The site on peptidase M15 posed a mixed chemical problem. Its helices presented methionine and leucine among charged side chains, while the neighbouring loops offered backbone groups, an arginine and a proline, so a binder had to cover greasy surface without leaving polar atoms buried and unpaired.

The target sequence was: MQLEHFSLDEFKCKHCGKVLMKEEFLSMLDKARDLADVPFVITSGYRCEKHNRNVGGTPNSSHIKGYAADIATRNSADRFKIVFGLIMAGFRRIGIGEDFVHVDNDPEKPSGVVWTYYKKKK

The starting binder, a nanobody of 125 residues, was: QVQLVESGGGSVQAGGSLRLSCAASGSTSSIFAMGWFRQAPGKEREGVAALIALNGVTYYANSVKGRFTVSLDNAKNTVYLQMNSLKPEDTALYYCAADEIGGFFPLTPESYKYWGQGTQVTVSA

Computed backbone of the complex, before any changes:
């Protein structure tokens, strides 16, 4: 597999070192990076089950399945360009964190959604 | 509901060209992606080419990259597959597919909700 904007090492699990990413996901992400025209700094890719537990991930995390990546964001303009590229490439599941964007194309989860990781205030 | 009707299949000699068409009708404003798939006898259906309807971003199987081009005419709700430099290995029943918002891999048949009836392409040596 050849990616224009990434090396596979960027997606390795920080615990076990494996890169069990779906090729279709990586191909879409490479296209998204091209469309966004800003660097994607990958802060999380594949997670083995142990690493996923250690970082507080759910048992059904798309990161375990190799369908997901977290991309660092520095500010709102950066977030806009990243989200724009992801949507234009065809991603349909996007999570917005304070300093990152999560993206996945997990076929076992609801599609056509953008959610936030922000805590609710009343 | 979306209906898809393919046309343009036929027989050609190796090195030849064909252009497939797929006209979409019904609730076409809900279509997010369209794709072309093929199935040869005794093989599983495989993705050939796909595009995102909104902006025309395309995906191709490695086996057809550089030879096939997928395109969309939004005014006619019609997707095309231009097939050049055809090989006997391209012989298959070609299907048009469309998907609304759902789980998605552009070249994976399971990602698509609507399908046409198929059009045969035969490439002789």
């Amino acid at each position: 597999m050849q990616l224009e904007h990434f090396s596979l090492d960027e997606f390795k699990c920080k615990h076990c070192g494996k890169v069990l990413m779906k090729e279709e996901f990586l191909s879409m992400l490479d296209k998204a990076r091209d469309l966004a025209d800003v660097p994607f700094v990958i802060t999380s890719g594949y997670r083995c089950e142990k690493h996923n537990r250690n970082v507080g991930g759910t048992p059904n995390s798309s990161h375990i399945k190799g369908y997901a990546a977290d991309i660092a964001t520095r500010n709102s303009a950066d977030r806009f360009k990243i989200v724009f590229g992801l949507i234009m490439a065809g991603f349909r599941r996007i999570g917005i964190g304070e300093d990152f964007v999560h993206v996945d194309n997990d076929p076992e989860k609801p599609s056509g959604v953008v959610w936030t990781y922000y805590k609710k205030k009343k | 509901q979306v209906q898809l009707v393919e046309s343009g299949g036929g027989s050609v000699q190796a090195g030849g060209s064909l252009r497939l068409s797929c006209a979409a009708s019904g609730s076409t404003s809900s279509i997010f992606a369209m794709g072309w798939f093929r199935q040869a006898p005794g093989k599983e259906r495989e993705g050939v080419a796909a595009l995102i309807a909104l902006n025309g971003v395309t995906y191709y199987a490695n086996s057809v990259k550089g030879r096939f081009t997928v395109s969309l005419d939004n005014a006619k709700n019609t997707v095309y597959l231009q097939m050049n430099s055809l090989k006997p290995e391209d012989t298959a029943l070609y299907y048009c597919a469309a998907d609304e918002i759902g789980g998605f891999f552009p070249l994976t048949p399971e990602s698509y909700k609507y399908w046409g009836q198929g059009t045969q392409v035969t490439v002789s040596a």

All structures and effects described here came from computation, and none from experiment. Residues are numbered sequentially along each chain, without an antibody numbering scheme.

In the starting model, the binder's CDR2 lay against the target's helical residues Met28, Lys31, Leu35, Met88 and Ala89. CDR3 reached from the target's Glu24 across to its loop residues Arg92, Asn105, Pro107 and Ser111, and Phe32 of CDR1 rested on the target's Gly90 and Arg92. Each candidate was made from, and compared with, the best design so far, here called the template.

When I101T and G102D were introduced together into the template, predicted binding was weakened. In CDR3, Ile101 had only grazed the target, but the Gly102 backbone had hydrogen-bonded to the target's Arg92 and Ser111. The candidate could not be placed reliably, so there were no new contacts to inspect. An aspartate near an arginine might look attractive, yet that close backbone approach may have needed glycine. The two replacements could not be judged separately, and neither was kept.

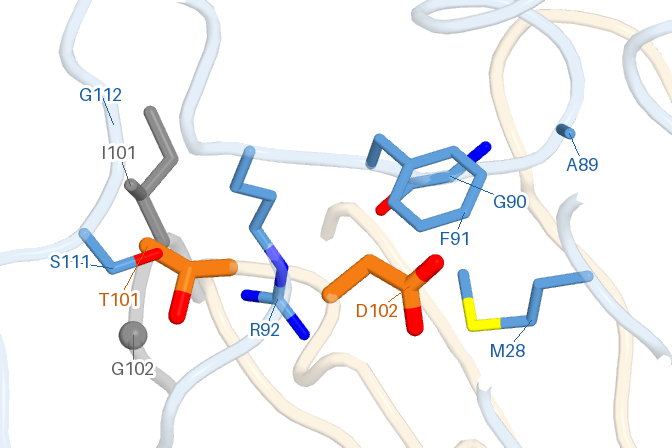
I101T and G102D, laid onto the earlier design's pose, with old side chains gray, new ones orange and target residues, including Arg92 and Ser111, blue. Only one of the repeated predictions is pictured each time, with dashes for its possible hydrogen bonds; only those that persist from model to model count as bonds in the text.

What N55S produced was tighter predicted binding. The binder's Asn55, in CDR2, had leaned on the target's Met88 and hydrogen-bonded to its backbone, and serine did both as well. The contacts therefore did not explain the gain, although a shorter side chain may have made the same bond with less crowding. Ser55 entered the template.

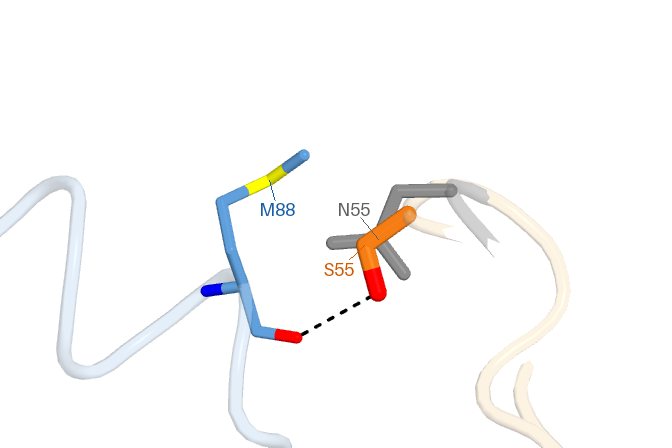
N55S beside the target's Met88.

Candidate S55M was predicted to be strongly affinity-lowering. It removed the hydroxyl from a residue that had bonded to the backbone of the target's Met88, and no dependable binding mode emerged. Methionine against methionine is reasonable hydrophobic chemistry, but the new side chain was longer and could not donate a hydrogen bond, and either difference may have mattered. Serine stayed.

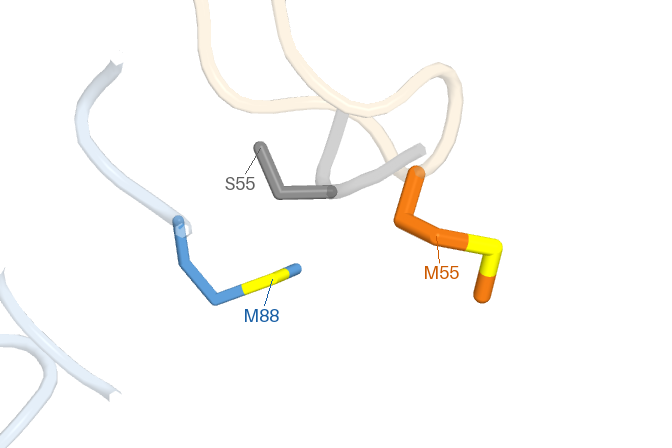
S55M beside the target's Met88.

F105Y and T108S, placed together in the template, shifted modelled binding favorably. In CDR3, Phe105 had contacted the target's Glu24, Tyr67 and Asn105, whereas Tyr105 settled against Glu24 and Met28 on the helix. The binder's Thr108 had made no consistent contact, and Ser108 just reached Glu24. A ring bearing a hydroxyl plausibly suited this boundary between a carboxylate and a methionine, though this candidate alone could not apportion the credit. Both replacements were carried forward.

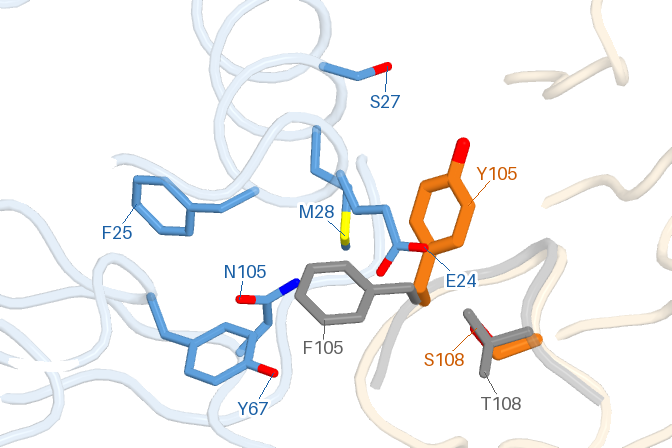
F105Y and T108S with target residues including Glu24, Met28, Tyr67 and Asn105.

When S55K was introduced, predicted binding was greatly weakened. The serine's hydrogen bond and packing at the target's Met88 gave way to a complex with no trustworthy geometry. Lysine can donate hydrogen bonds, so its failure alongside methionine suggested that length was a problem: this position seemed to need a polar group close to the main chain, as serine and asparagine provided. The template was unchanged.

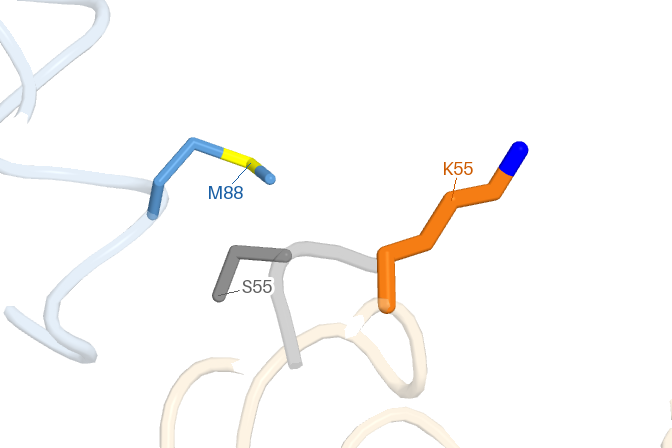
S55K beside the target's Met88.

V57W produced much weaker computed binding. Val57 of CDR2 had nestled against the target's Lys31 and Leu35, a good match for a small aliphatic group, since the stem of a lysine is itself hydrocarbon. With tryptophan the binder found no convincing position, probably because the indole was too large for the space against the helix. Valine was retained.

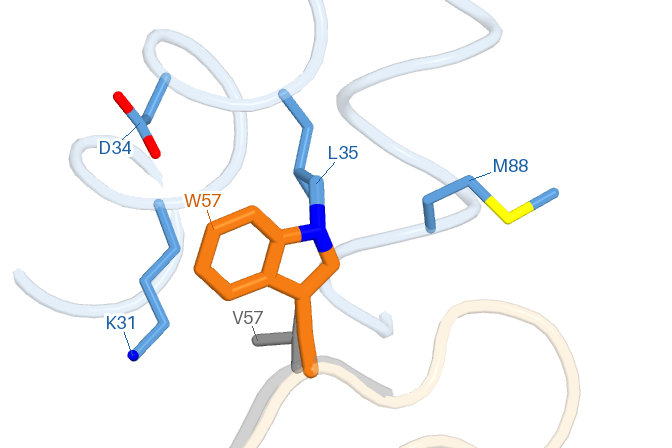
V57W with the target's Lys31, Asp34, Leu35 and Met88.

The candidate combining I52Y and Y105F was classed by the calculation as affinity-lowering. In CDR2, Ile52 had touched the target's Gly90, and Tyr52 added Ala89. The restored Phe105 left the target's Met28 and returned to Tyr67 and Asn105, keeping Glu24. Elsewhere the binder's Phe104 gained contact with the target's Ser111, but its Gly102 lost the hydrogen bond to that serine and its Phe32 came away from Gly90 and Arg92. The result was consistent with a preference for tyrosine at 105, although bulk at 52 could equally have displaced the neighbouring loops. Neither replacement was adopted.

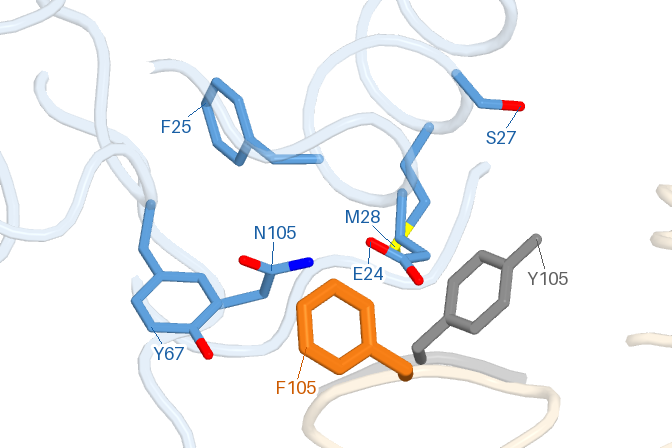
Y105F with target residues including Glu24, Met28, Tyr67 and Asn105.

G103Y, when placed in the template, shifted predicted binding unfavorably. Gly103 of CDR3 had merely brushed the target's Arg92 and Ser111. The tyrosine lay against the target's Pro107, and the binder's Tyr105 picked up the target's Phe25, Tyr67 and Asn105. In exchange, the binder's Ile101 lost a backbone hydrogen bond to Arg92, and its Phe104 lost its packing against Asn105 and Pro107. The new ring appeared to have taken its neighbour's place and distorted the loop, and it was dropped.

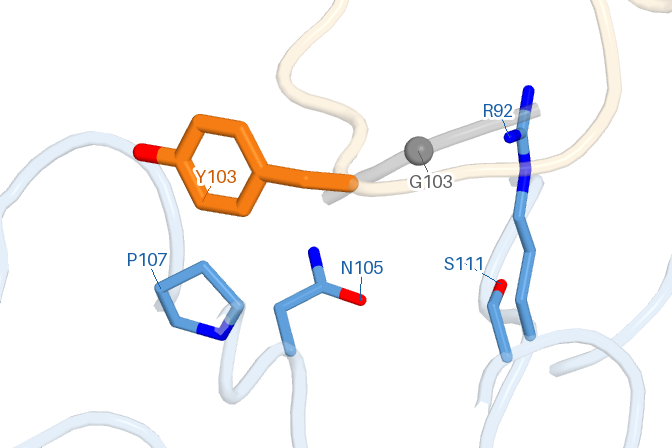
G103Y with the target's Arg92, Asn105, Pro107 and Ser111.

When I52S and Y59T were introduced into CDR2, modelled binding fell sharply. Ile52 had covered the target's Gly90, while Tyr59 had lain across the target's Met28 and Lys31 and hydrogen-bonded to the Ala89 backbone. No reliable arrangement was found for the candidate. Both replacements removed nonpolar surface, and threonine presumably could not carry a hydroxyl as far as tyrosine had, but their shares of the loss were unknown. The template kept both original residues.

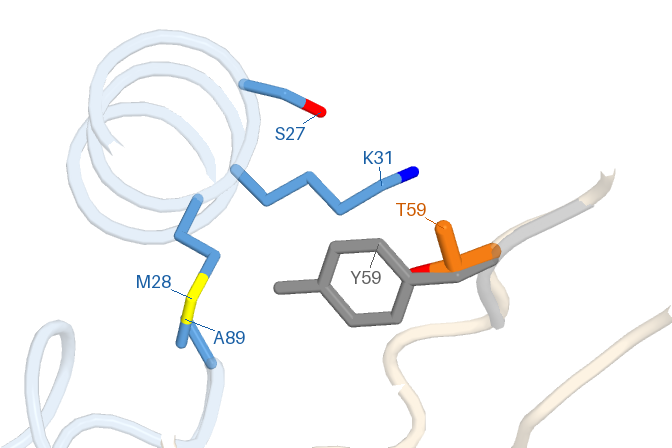
Y59T, laid onto the earlier design's pose, with the target's Ser27, Met28, Lys31 and Ala89.

What F32W and D99E produced together was weaker predicted binding. Trp32 in CDR1 covered the same target residues as phenylalanine had, Gly90 and Arg92. Asp99 in CDR3, although salt-bridged to Arg92 in the starting model, had no persistent contact in this template, and the longer glutamate only skimmed the arginine. Meanwhile the binder's Ile101 lost its backbone bond to Arg92. Enlarging two residues around that arginine may have disturbed it without adding anything useful, and the pair was discarded.

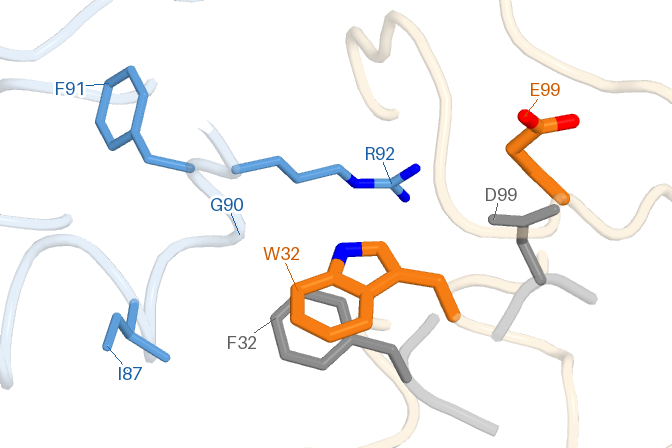
F32W and D99E with the target's Ile87, Gly90, Phe91 and Arg92.

Candidate F104L was predicted to be affinity-enhancing. In the template, Phe104 of CDR3 had rested on the target's Asn105 and Pro107 and made a backbone hydrogen bond to that asparagine. Leucine kept only the Pro107 contact, so the residue's own contacts did not account for the improvement. A smaller hydrophobic group may have covered the proline while letting the loop settle more comfortably, an idea consistent with the backbone bond then seen between the binder's Gly103 and the target's Gly90. Leu104 joined the template.

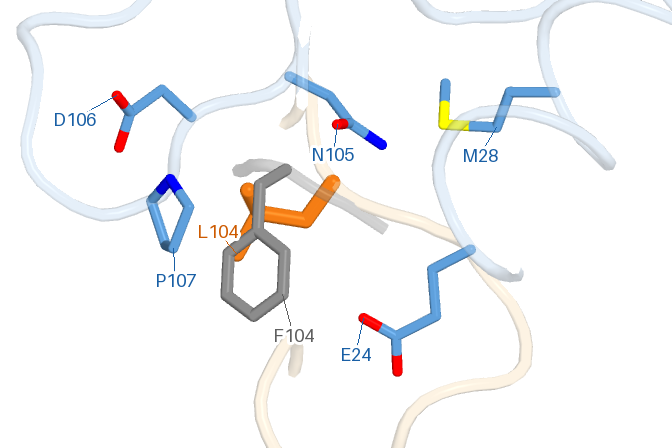
F104L with target residues including Asn105, Asp106 and Pro107.

V57Y and Y105N, placed in this template, shifted computed binding very unfavorably. The binder's Val57 had been seated among the target's Lys31, Leu35 and Met88, and its Tyr105 along Glu24, Ser27 and Met28. The candidate had no well-defined bound position. An aromatic ring at 57 recalled the tryptophan result, while asparagine at 105 gave up a broad packing face, so either could have been responsible. Neither was kept.

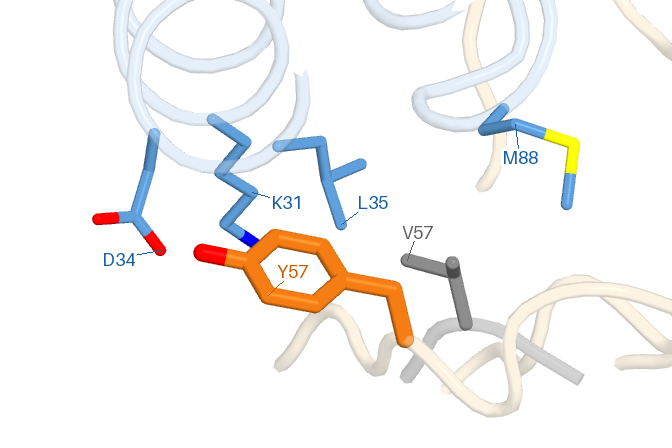
V57Y with the target's Lys31, Asp34, Leu35 and Met88.

V57L produced much weaker predicted binding. Like valine, leucine touched the target's Lys31 and Leu35, but it exchanged Met88 for Ala89, and the binder's Leu54 came into contact with Met88 instead. So modest a rearrangement hardly explained so large a loss. Taken with the tryptophan and tyrosine candidates, it suggested a space fitted to the compact, beta-branched shape of valine, which remained in the template.

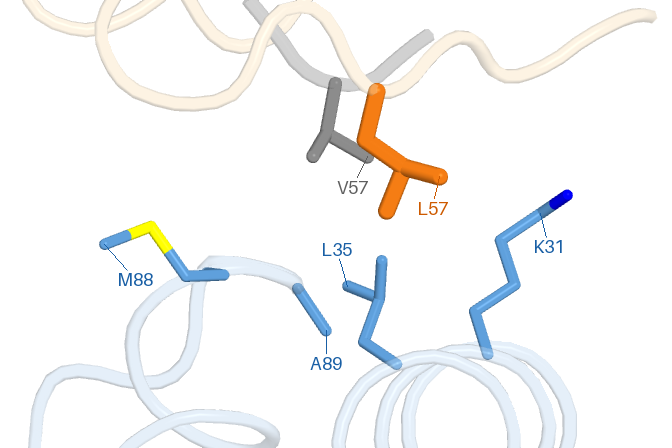
V57L with the target's Lys31, Leu35, Met88 and Ala89.

The candidate carrying G102A and G103S was computed to be strongly affinity-lowering. In CDR3, the Gly102 backbone had hydrogen-bonded to the target's Ser111, and Gly103 had bonded main chain to main chain with the target's Gly90. Both bonds disappeared, leaving Ala102 in glancing contact with Ser111 and Ser103 with Arg92. A gained contact between the binder's Ile52 and Gly90 did not compensate. Glycine permits close approaches and backbone angles that other residues resist, and at least one of these positions probably relied on that. Both glycines stayed.

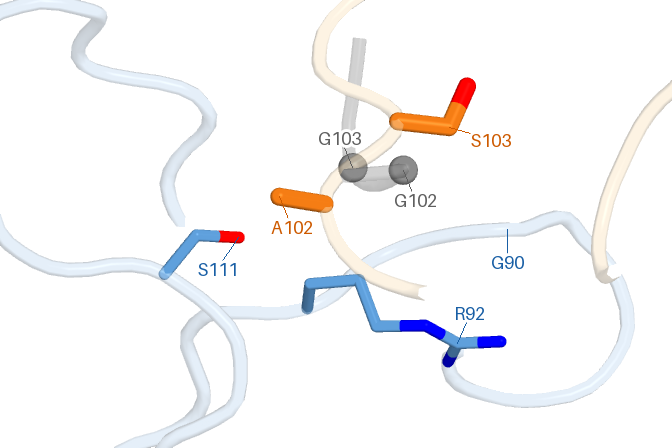
G102A and G103S with the target's Gly90, Arg92 and Ser111.

T58I, when placed in the template, shifted predicted binding far in the unfavorable direction. Thr58 in CDR2 had bonded to the target's Lys31 through its backbone, and isoleucine preserved that bond. The visible loss was over in CDR3, where Gly103 no longer bonded to the target's Gly90. The local contacts offered no explanation, though exchanging a hydroxyl for hydrocarbon may have altered how the binder was seated. Threonine was retained.

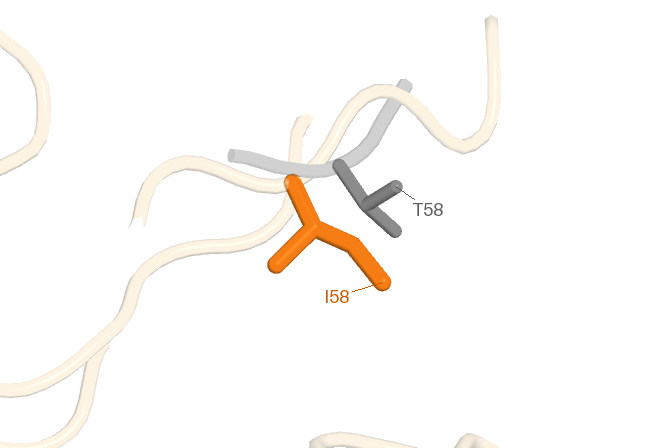
T58I, with no target residue near enough to be drawn.

The best design overall was thus the template that emerged from F104L, carrying N55S, F104L, F105Y and T108S. Its predicted binding was far better than that of the starting nanobody, with moderate confidence in the modelled interface.

Its sequence was: QVQLVESGGGSVQAGGSLRLSCAASGSTSSIFAMGWFRQAPGKEREGVAALIALSGVTYYANSVKGRFTVSLDNAKNTVYLQMNSLKPEDTALYYCAADEIGGLYPLSPESYKYWGQGTQVTVSA

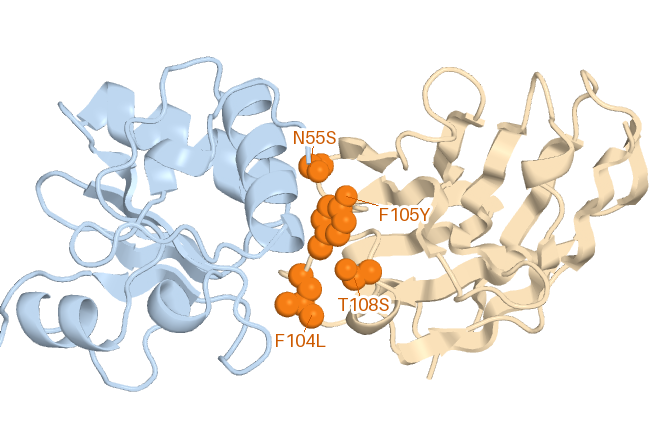
The whole final complex, with the target pale blue, the binder pale orange and the side chains that differ from the start as orange spheres.

Along the target's helices, the predictions favored closely sized side chains. In CDR2 that meant a short hydrogen-bond donor at 55, with serine the best of those tried, for the backbone of the target's Met88; valine at 57 against Lys31, Leu35 and Met88; and threonine at 58. Tyrosine at binder position 59, reaching the Ala89 backbone, and at 105, lying along Glu24, Ser27 and Met28, also appeared favored, as did serine at 108, which hydrogen-bonded to Glu24 in the final model, although these positions were only changed in pairs.

Along the target's loops, the predictions favored a close backbone approach, with binder residues 101 to 103 bonding to Arg92, Ser111 and Gly90, glycines at 102 and 103, leucine at 104 on Pro107, and phenylalanine at 32 over Gly90 and Arg92. They argued against long side chains at 55, anything larger than valine at 57, isoleucine at 58, and side chains on the glycine pair, even where these brought new packing.